The target was pimeloyl-ACP methyl ester carboxylesterase from Streptosporangiaceae.

Target sequence: MSDHEFAGLPGPVQRRWVTVSTGDHVSGVAWGSGPPEVVLLHAAGGSARDWDGPLAGLGRPALALDLPGHGRSSRHSSAYAPRKLVLPIAEAIRSFAPKAKAVAGTGLGALAAAALAARHPHLVPALILIGTLPGHPAPSDDAEYLWQGLARLAAGGAPVTVVRGSLSDAAVAELSERVPSARLVASEGHSPAPDGPPPTAAGLTPARLADLLLTGPTTRSSS

Starting minibinder sequence: MSELERLLLQIFEEYAERAGHDEALEEYREDPEEALEGIEDTLFGEVFREVVRENPGASFEELLELFLEKFAEAKRRKYGEPDFAAYRRASQ

The two are predicted to dock like this:
């Protein structure tokens, strides 16, 4: 039964979980051998399995979490505010990936990663936001809090990398104003289909994820 | 912050101290309003609301003891036997 969940994936791949202080449990999928080097957070409606594509060829140990309310993690009511996700994610990271060098996220996962960075910057040595910024593409009640957290993280020397995806010129302008040291990287490939799927990890290749994890010096690098 | 919300945080603080959740406790003490956001819509919050609703007029110590008993029972119901080694190895 459990062998079936990860059938066909290059291994090792293992489901893990822990009961956190709130009594809930947080589940995730550990890839590779040894301590995870990156923690990956999926978009709303997704799961840890959204990262199968990027992780299958990464060749480095990683942890993809099921956010609270998703996958095999405990279900909350309908509240998915990024700040409500921080405590259980932080506890899961301390349990499974205490030496992770980066936290990456898309959609809700990007906002959760930003909230985690705002509250626990020591757990986020490098931050990668994919196609999502506070208040972009959709408005967010927490946007100002998250922007201030990103600015503080970057001022502390942690690299902040943003994969643009379909983010607007207005979003990019706000990033430049709020976090001028952030590295903005372009999307690769052709435009998505006209009625294409929402932003997901599926747009990343293992090579692209590996490049994102090779963050440059703590100061601005040459483009 | 409402009186009920303050009571929830007081119960969480006492629980976290007894259970040895030192990092959760530090987060609560640094920013109680942020901590409230992280605990109100969880199993902890669910059990707390049930205990308060069922025991009007109970003292803090009575609520705490009832909460601790019910929270342990709720975790057992949701996760089965409390064997965390089995949890970690039972990868679905």
């Amino acid at each position: 039964m459990s062998d079936h969940e990860f059938a066909g994936l290059p291994g090792p791949v293992q489901r893990r979980w822990v009961t956190v202080s709130t009594g809930d449990h947080v589940s995730g999928v550990a890839w590779g051998s040894g301590p995870p080097e990156v923690v990956l957070l999926h978009a709303a409606g997704g799961s840890a399995r959204d990262w199968d594509g990027p992780l299958a060829g990464l060749g480095r140990p990683a942890l993809a979490l099921d956010l609270p309310g998703h996958g095999r993690s405990s279900r909350h009511s309908s509240a998915y505010a990024p700040r409500k996700l921080v405590l259980p994610i932080a506890e899961a990271i301390r349990s499974f990936a205490p030496k992770a060098k980066a936290v990456a996220g898309t959609g809700l996962g990007a906002l959760a990663a930003a909230a985690l960075a705002a509250r626990h910057p020591h757990l986020v040595p490098a931050l990668i936001l994919i196609g999502t910024l506070p208040g972009h593409p959709a408005p967010s009640d927490d946007a100002e809090y998250l922007w201030q957290g990103l600015a503080r993280l970057a001022a502390g020397g942690a690299p902040v990398t943003v994969v643009r995806g379909s983010l607007s010129d207005a979003a990019v302008a706000e990033l430049s104003e709020r976090v001028p040291s952030a590295r903005l990287v372009a999307s690769e490939g052709h435009s998505p289909a006209p009625d294409g799927p929402p932003p997901t990890a599926a747009g990343l290749t293992p090579a692209r994820l590996a490049d994102l994890l090779l963050t440059g010096p703590t100061t601005r690098s040459s483009s | 912050m409402s009186e009920l919300e303050r009571l929830l945080l007081q119960i969480f603080e006492e629980y976290a101290e007894r259970a040895g959740h030192d990092e959760a406790l530090e987060e609560y003490r640094e920013d109680p309003e942020e901590a409230l956001e992280g605990i109100e819509d969880t199993l902890f919050g669910e059990v707390f609301r049930e205990v308060v609703r069922e025991n009007p007029g109970a003292s803090f110590e009575e609520l705490l003891e009832l909460f601790l008993e019910k929270f342990a029972e709720a975790k057992r119901r949701k996760y089965g036997e409390p064997d965390f080694a089995a949890y970690r190895r039972a990868s679905q």

Every structure and effect on binding described here was predicted by computation, not measured.

## Step 1: Lys75 to Tyr

The starting design was the first template, the best design so far, on which edits were made. Binder Lys75, in helix 5, lay against target Gly23 and was changed to Tyr. Predicted affinity decreased, and the edit was dropped. The variant could not be placed reliably on the target, so no new contacts could be read. A rigid ring may have fitted this spot less well than the flexible lysine chain.

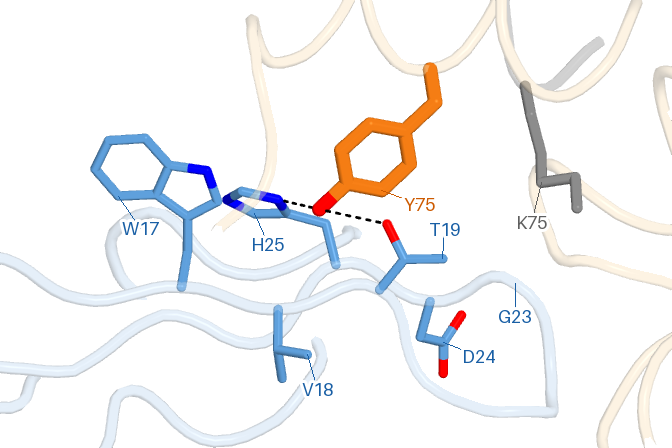
Lys75 to Tyr, with the old side chain in gray, the new one in orange, and target residues including Thr19, Gly23 and Asp24 in blue. These views use one predicted model apiece and draw its polar contacts as dashes; the discussion ignores those that don't recur across predictions.

## Step 2: Phe12 to Lys, Arg88 to Asn

Binder Phe12, in helix 1, grazed target Ser21, while binder Arg88, in a loop, grazed target Val18. With Lys and Asn in their places, the modelled interaction got weaker and the template stood. No dependable pose emerged. Putting a charge in place of an aromatic residue might have disturbed the binder's own packing, but the two edits were not separated.

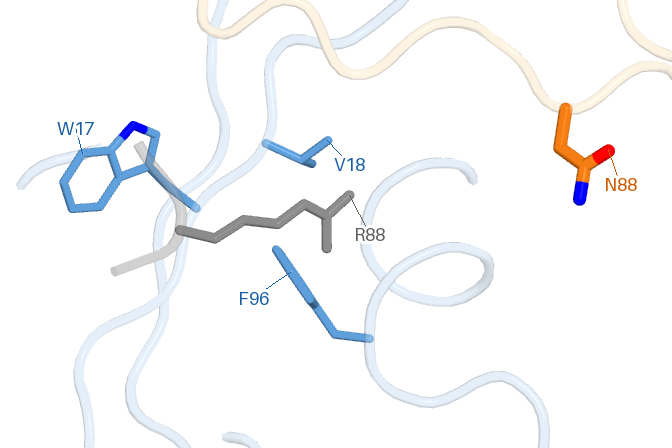
Arg88 to Asn, with the variant laid onto the template's pose near target Trp17, Val18 and Phe96.

## Step 3: Glu34 to Gln, Arg88 to Val

Binder Glu34, in helix 3, touched target Arg83 and Arg119 and formed a salt bridge with the former. It became Gln, while binder Arg88, at the edge of target Val18, became Val. Predicted affinity was about the same, and neither edit was kept. Gln34 still rested on target Arg83 without the charge pairing, and Val88 made no lasting contact. Neither the salt bridge nor the binder's arginine appeared essential.

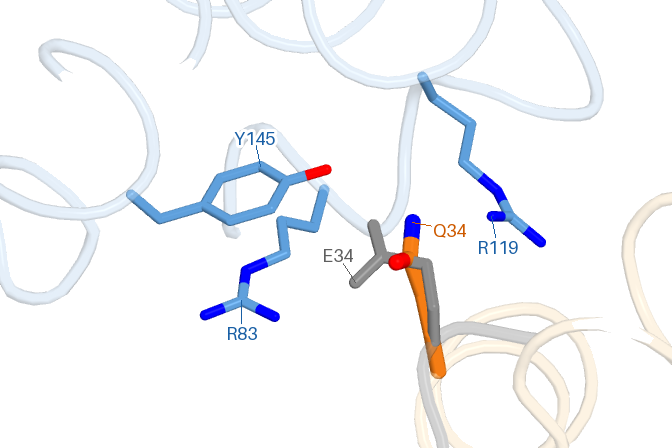
Glu34 to Gln beside target Arg83, Arg119 and Tyr145.

## Step 4: Glu34 to Gln, Thr42 to Ser

Glu34 to Gln again removed the charge facing target Arg83, this time alongside Thr42 to Ser, at a binder loop position touching target Thr22. The modelled interaction hardly changed, so the template stayed. Gln34 now met target Arg119 and Tyr145, and Ser42 kept the contact with Thr22. Binder Glu37 and Asp41 settled against target Arg83 and Lys84, respectively. Nearby acidic residues may have compensated, and the threonine methyl group seemed dispensable.

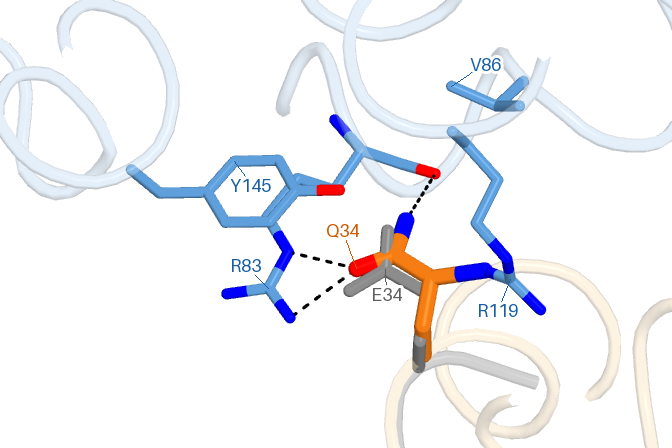
Glu34 to Gln with target Arg83, Val86, Arg119 and Tyr145.

## Step 5: Glu23 to Ile

In helix 2, binder Glu23 lay against target Arg94 and formed a salt bridge with it. When it became Ile, predicted affinity was far higher, and this design became the template.

Ile23 nestled among target Leu87, Ala90, Glu91, Arg94 and His120. Binder Asp22 took over the salt bridge to Arg94, while binder Glu34 stopped packing against target Arg83. The likely explanation was that this patch, despite its charged rim, offered a nonpolar surface made of leucine, alanine and the carbon stems of longer side chains. Isoleucine could cover it without the cost of stripping water from a carboxylate.

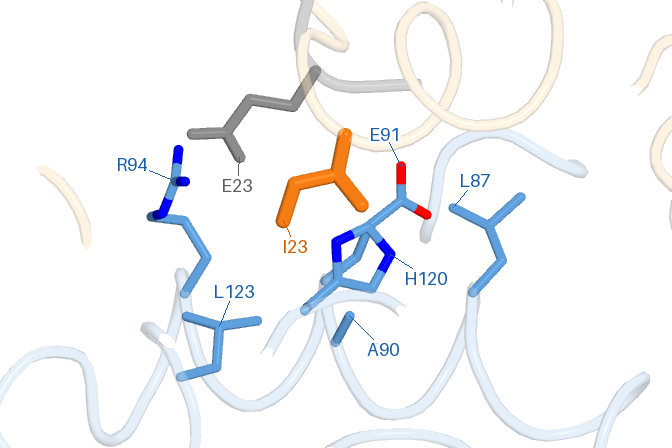
Glu23 to Ile among target Leu87, Ala90, Glu91, Arg94 and His120.

## Step 6: Ala24 to Asn, Tyr79 to Gln

Binder Ala24, in helix 2, touched target Leu87. Binder Tyr79, in helix 5, rested on target Asp24 and His25 and hydrogen-bonded to Ser74. Changing them to Asn and Gln made the design much less likely to bind, by the model, and both edits were discarded. The resulting pose was too uncertain to interpret. A polar amide beside the leucine, the loss of the tyrosine's ring and hydroxyl, or both could have been responsible.

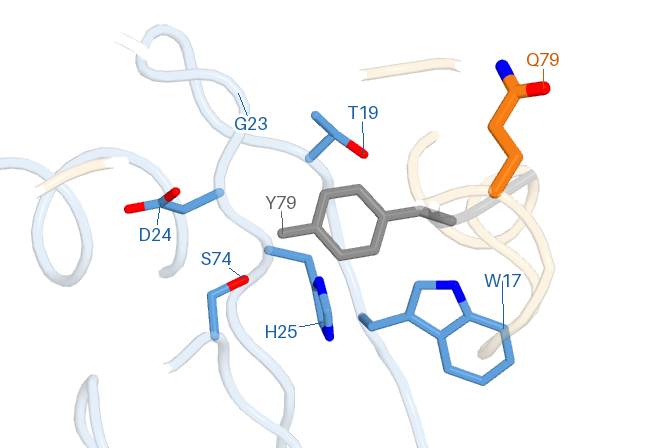
Tyr79 to Gln near target Gly23, Asp24, His25 and Ser74.

## Step 7: Ala24 to Tyr, Pro82 to Trp

Binder Ala24, against target Leu87, became Tyr, and binder Pro82, a loop residue brushing target Trp17 and Thr19, became Trp. Predicted affinity decreased sharply, leaving the template as it was. Again there was no trustworthy pose. Tyrosine may have been too large for the space that alanine filled, although replacing proline could also have changed the loop's shape.

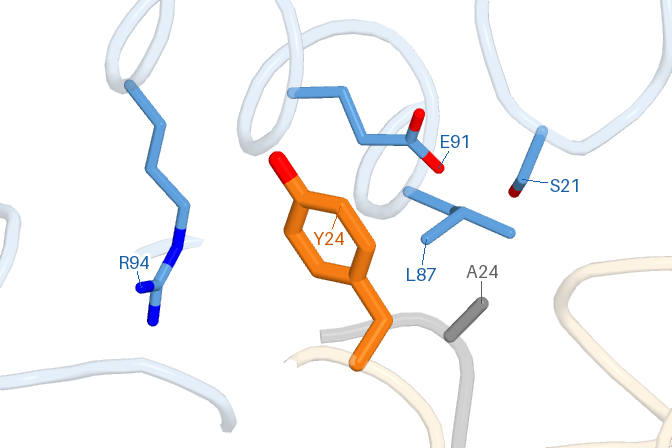
Ala24 to Tyr with target Ser21, Leu87, Glu91 and Arg94.

## Step 8: Ala24 to Glu, Glu81 to Tyr

This step placed Glu at binder position 24, where alanine met target Leu87, and Tyr at loop position 81, where glutamate skimmed target Trp17. The modelled interaction got much weaker, and the pair was not kept.

The binder shifted on the target. Glu24 formed a salt bridge with target Arg94 and hydrogen bonds to His120 and His122, while Tyr81 found no stable partner. Binder Tyr28 moved onto target Leu87 and Arg119, but binder Ile23 lost target Ala90, Arg94 and His120. The new polar contacts probably could not repay the displacement of the isoleucine. Every larger residue tried at position 24 accompanied a large loss, which suggested a tight space, though each came with a second edit.

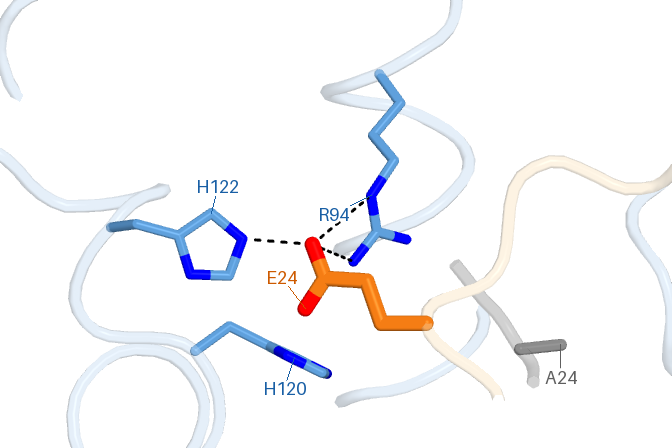
Ala24 to Glu, with the old binder laid onto the new pose beside target Arg94, His120 and His122.

## Step 9: Gly38 to Asn, Ser91 to Arg

Binder Gly38, in helix 3, had only a glancing contact with target Thr22, as did binder Ser91, in the terminal loop, with target Arg94. They became Asn and Arg. Predicted affinity increased, and both edits entered the template. Asn38 only brushed target Thr22 and Lys84, and Arg91 had no persistent contact. The contacts did not explain the gain, and neither edit could be credited alone.

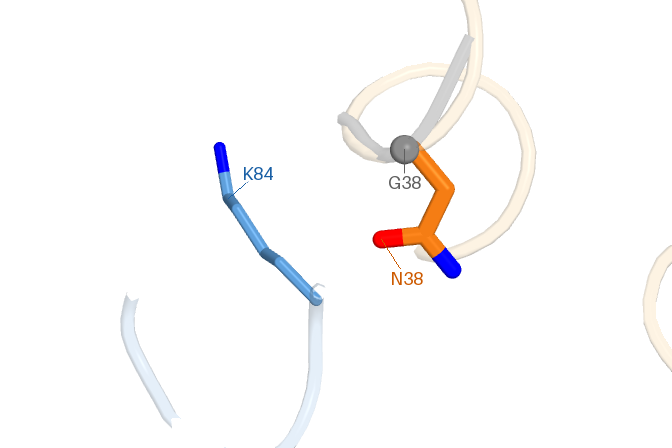
Gly38 to Asn near target Lys84.

## Step 10: His21 to Tyr, Arg88 to Pro

Two binder loop residues changed: His21, which rested on target Ser21, became Tyr, and Arg88, by now without a regular target contact, became Pro. By the model, the result was more likely to bind, and it became the template.

Tyr21 reached across target Val20, Ser21 and Glu91, while Pro88 had no consistent partner. Binder Phe12 closed onto target Ser21, binder Phe84 onto target Val18, and binder Thr42 hydrogen-bonded to the backbone of target Thr22. Binder Ile23 gave up its contact with target Glu91. The larger ring may have filled the interface better, and proline may have stiffened the terminal loop, but their shares were unknown.

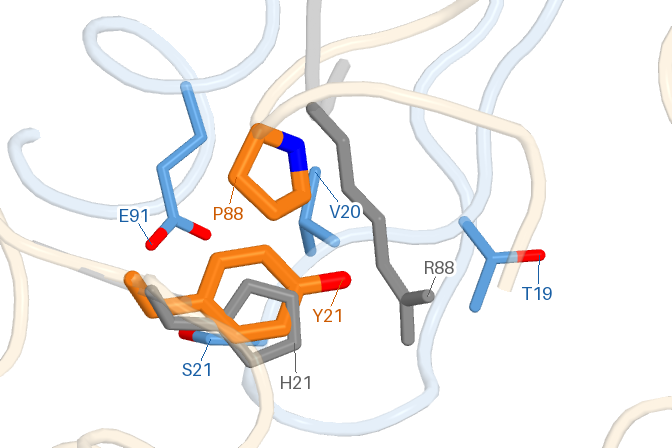
His21 to Tyr and Arg88 to Pro, with target Thr19, Val20, Ser21 and Glu91.

## Step 11: Glu27 to Phe

Binder Glu27, in helix 2, lay against target Leu87, Arg119 and His120 and hydrogen-bonded to the histidine. With Phe there, predicted affinity was lower, so Glu stayed. The ring still touched Leu87 and Arg119 but not His120. Among other rearrangements, binder Asp31 gained a salt bridge to target Arg119 and binder Ile23 came off target Leu87. Added nonpolar bulk apparently did not make up for the missing hydrogen bond and the disturbed packing.

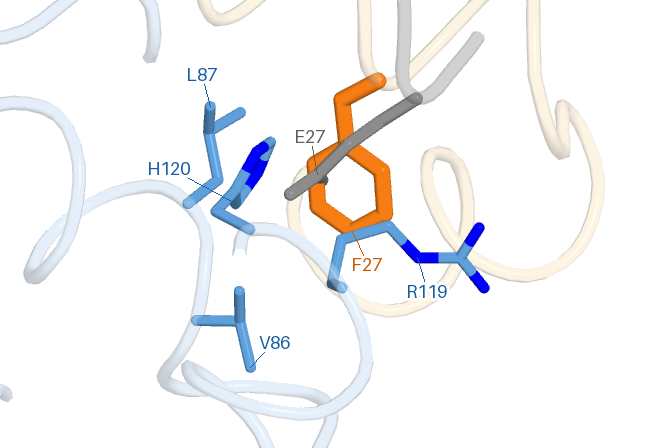
Glu27 to Phe beside target Val86, Leu87, Arg119 and His120.

## Step 12: Tyr15 to Trp, Glu27 to Arg

Binder Tyr15, in helix 1 and just touching target Ser21, became Trp. Binder Glu27, the hydrogen-bond partner of target His120, became Arg. The modelled interaction weakened, and the template was retained.

Trp15 hydrogen-bonded to the backbone of target Ser21. Arg27 touched target Val86, Leu87, Arg119 and His120 and kept the hydrogen bond, but brought its positive charge close to that of Arg119. Binder Ile23 again lost target Leu87, and binder Phe84 and Ala86 left target Val18. Charge repulsion and poorer packing were plausible causes, although a cost from Trp15 could not be excluded.

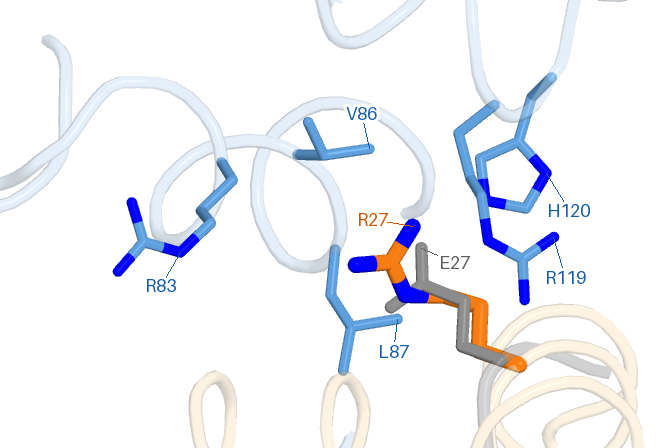
Glu27 to Arg with target Arg83, Val86, Leu87, Arg119 and His120.

## Step 13: Tyr87 to Gly

Binder Tyr87, in the terminal loop, lay across target Glu91, Arg94 and Ser95, with a hydrogen bond from its backbone to Ser95. Changing it to Gly decreased predicted affinity, and the edit was set aside. Gly87 held no steady contact, and binder Phe84 lost target Val18 and Phe96, although binder Tyr79 gained hydrogen bonds to the target backbone. The Tyr87 ring probably both covered target surface and anchored a loop that glycine left more mobile.

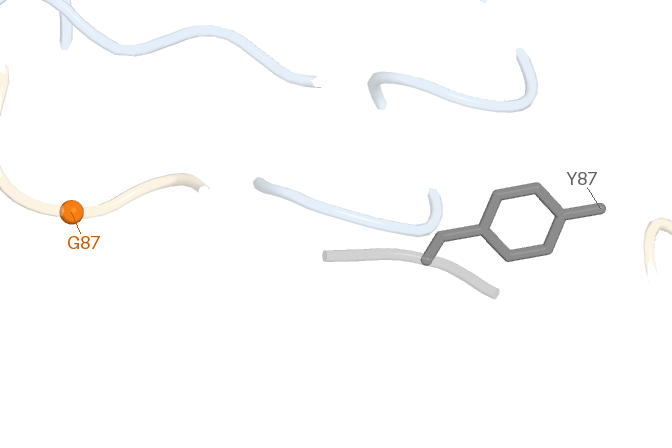
Tyr87 to Gly, with the old binder laid onto the new pose and no target residue near enough to be drawn.

## Step 14: Phe12 to Tyr

Phe12 to Tyr added a hydroxyl to the helix 1 ring that rested on target Ser21. The model rated this design less likely to bind, and Phe was kept. Tyr12 hydrogen-bonded to Ser21, but binder Thr42 stopped touching target Asp24, and the backbone of binder Leu43 lost its hydrogen bond to that same residue. Binder Ala86 also left target Val18. Accommodating the hydroxyl seemed to cost more elsewhere than its new bond returned.

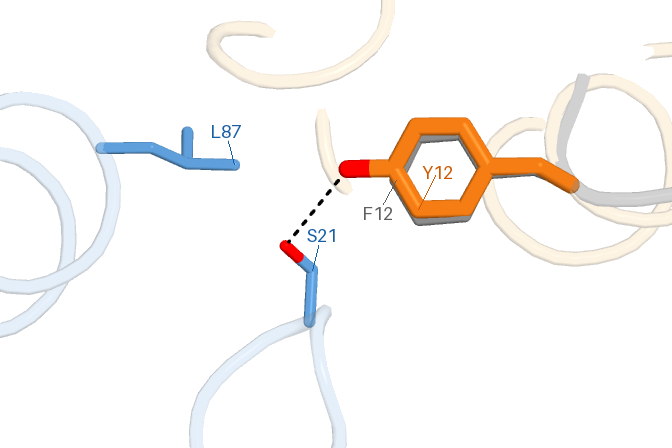
Phe12 to Tyr near target Ser21 and Leu87.

## Step 15: Ile23 to Glu

Binder Ile23, seated on target Leu87, Ala90, Arg94 and His120, was returned to Glu. Predicted affinity was much lower, so Ile remained in the template. Glu23 touched target Ala90, His120 and Leu123, formed a salt bridge with Arg94 and hydrogen-bonded to His122, but it did not contact Leu87. Farther away, binder Leu43 lost its backbone hydrogen bond to target Asp24. Together with step 5, this suggested that nonpolar packing here was worth more than polar bonds from a partly buried charge.

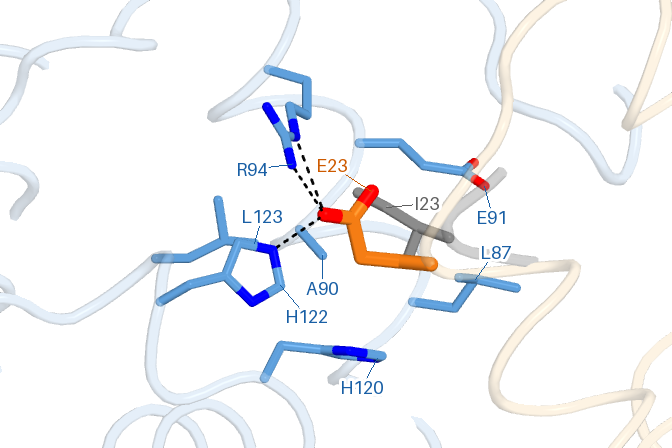
Ile23 to Glu among target Leu87, Ala90, Arg94, His120, His122 and Leu123.

## Step 16: Glu27 to Lys

Glu27 to Lys reversed the charge of the binder residue lying against target Leu87, Arg119 and His120. The modelled interaction got far weaker, and the edit was rejected. Lys27 hydrogen-bonded to the backbone of target Arg83 and, through its own backbone, to Arg119, but the glutamate's packing and its bond to His120 were gone. As with Phe and Arg at this position, binder Ile23 lost target Leu87. That shared disturbance may have contributed to each loss, with a positive charge in a basic patch likely adding to it here.

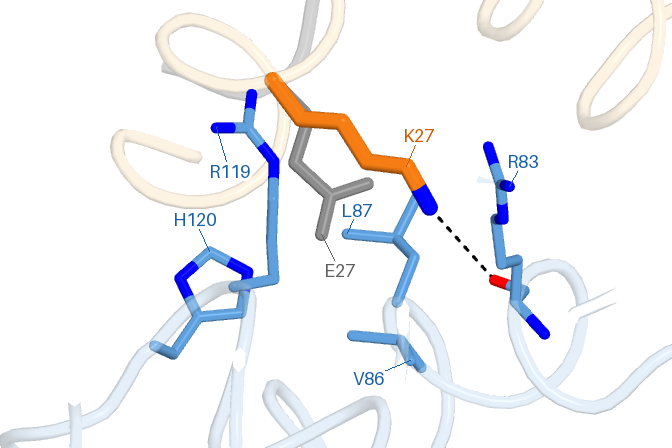
Glu27 to Lys beside target Arg83, Leu87, Arg119 and His120.

## The resulting design

The best design was the template from step 10, with far higher predicted affinity than the start and a confidently modelled interface. It carried Glu23 to Ile, Gly38 to Asn, Ser91 to Arg, His21 to Tyr and Arg88 to Pro.

Final sequence: MSELERLLLQIFEEYAERAGYDIALEEYREDPEEALENIEDTLFGEVFREVVRENPGASFEELLELFLEKFAEAKRRKYGEPDFAAYPRARQ

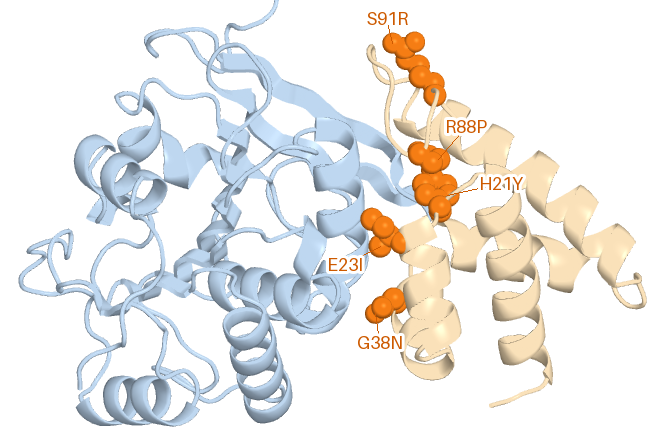
The whole final complex, with the target in pale blue, the binder in pale orange and the side chains that differ from the start as orange spheres.

## What the predictions favored

The clearest preference was for a nonpolar side chain, isoleucine, at binder position 23, covering target Leu87, Ala90, Arg94 and His120. Acidic residues suited the rim of that patch: binder Asp22, Glu30 and Glu34 paired with target Arg94, Arg119 and Arg83, respectively, though position 34 tolerated Gln. Glu was favored at binder position 27, beside target Arg119 and His120. Position 24 probably needed to stay small.

A second region centered on target Ser21 to His25. Binder residues 42 to 44 held it through hydrogen bonds involving backbone atoms, surrounded by binder Phe12, Tyr21, Phe71, Lys75 and Tyr79. Single edits supported Phe12 and Lys75 over tyrosine, whereas the case for Tyr21 and Tyr79 rested on paired edits. In the binder's terminal loop, Phe84 and Tyr87 extended aromatic packing toward target Val18 and Ser95.

The predictions disfavored glutamate at binder position 23, a positive charge or phenylalanine at 27, and removal of the ring at 87. New hydrogen bonds and salt bridges brought no predicted gain when they came at the expense of the Ile23 packing or the backbone bond from Leu43.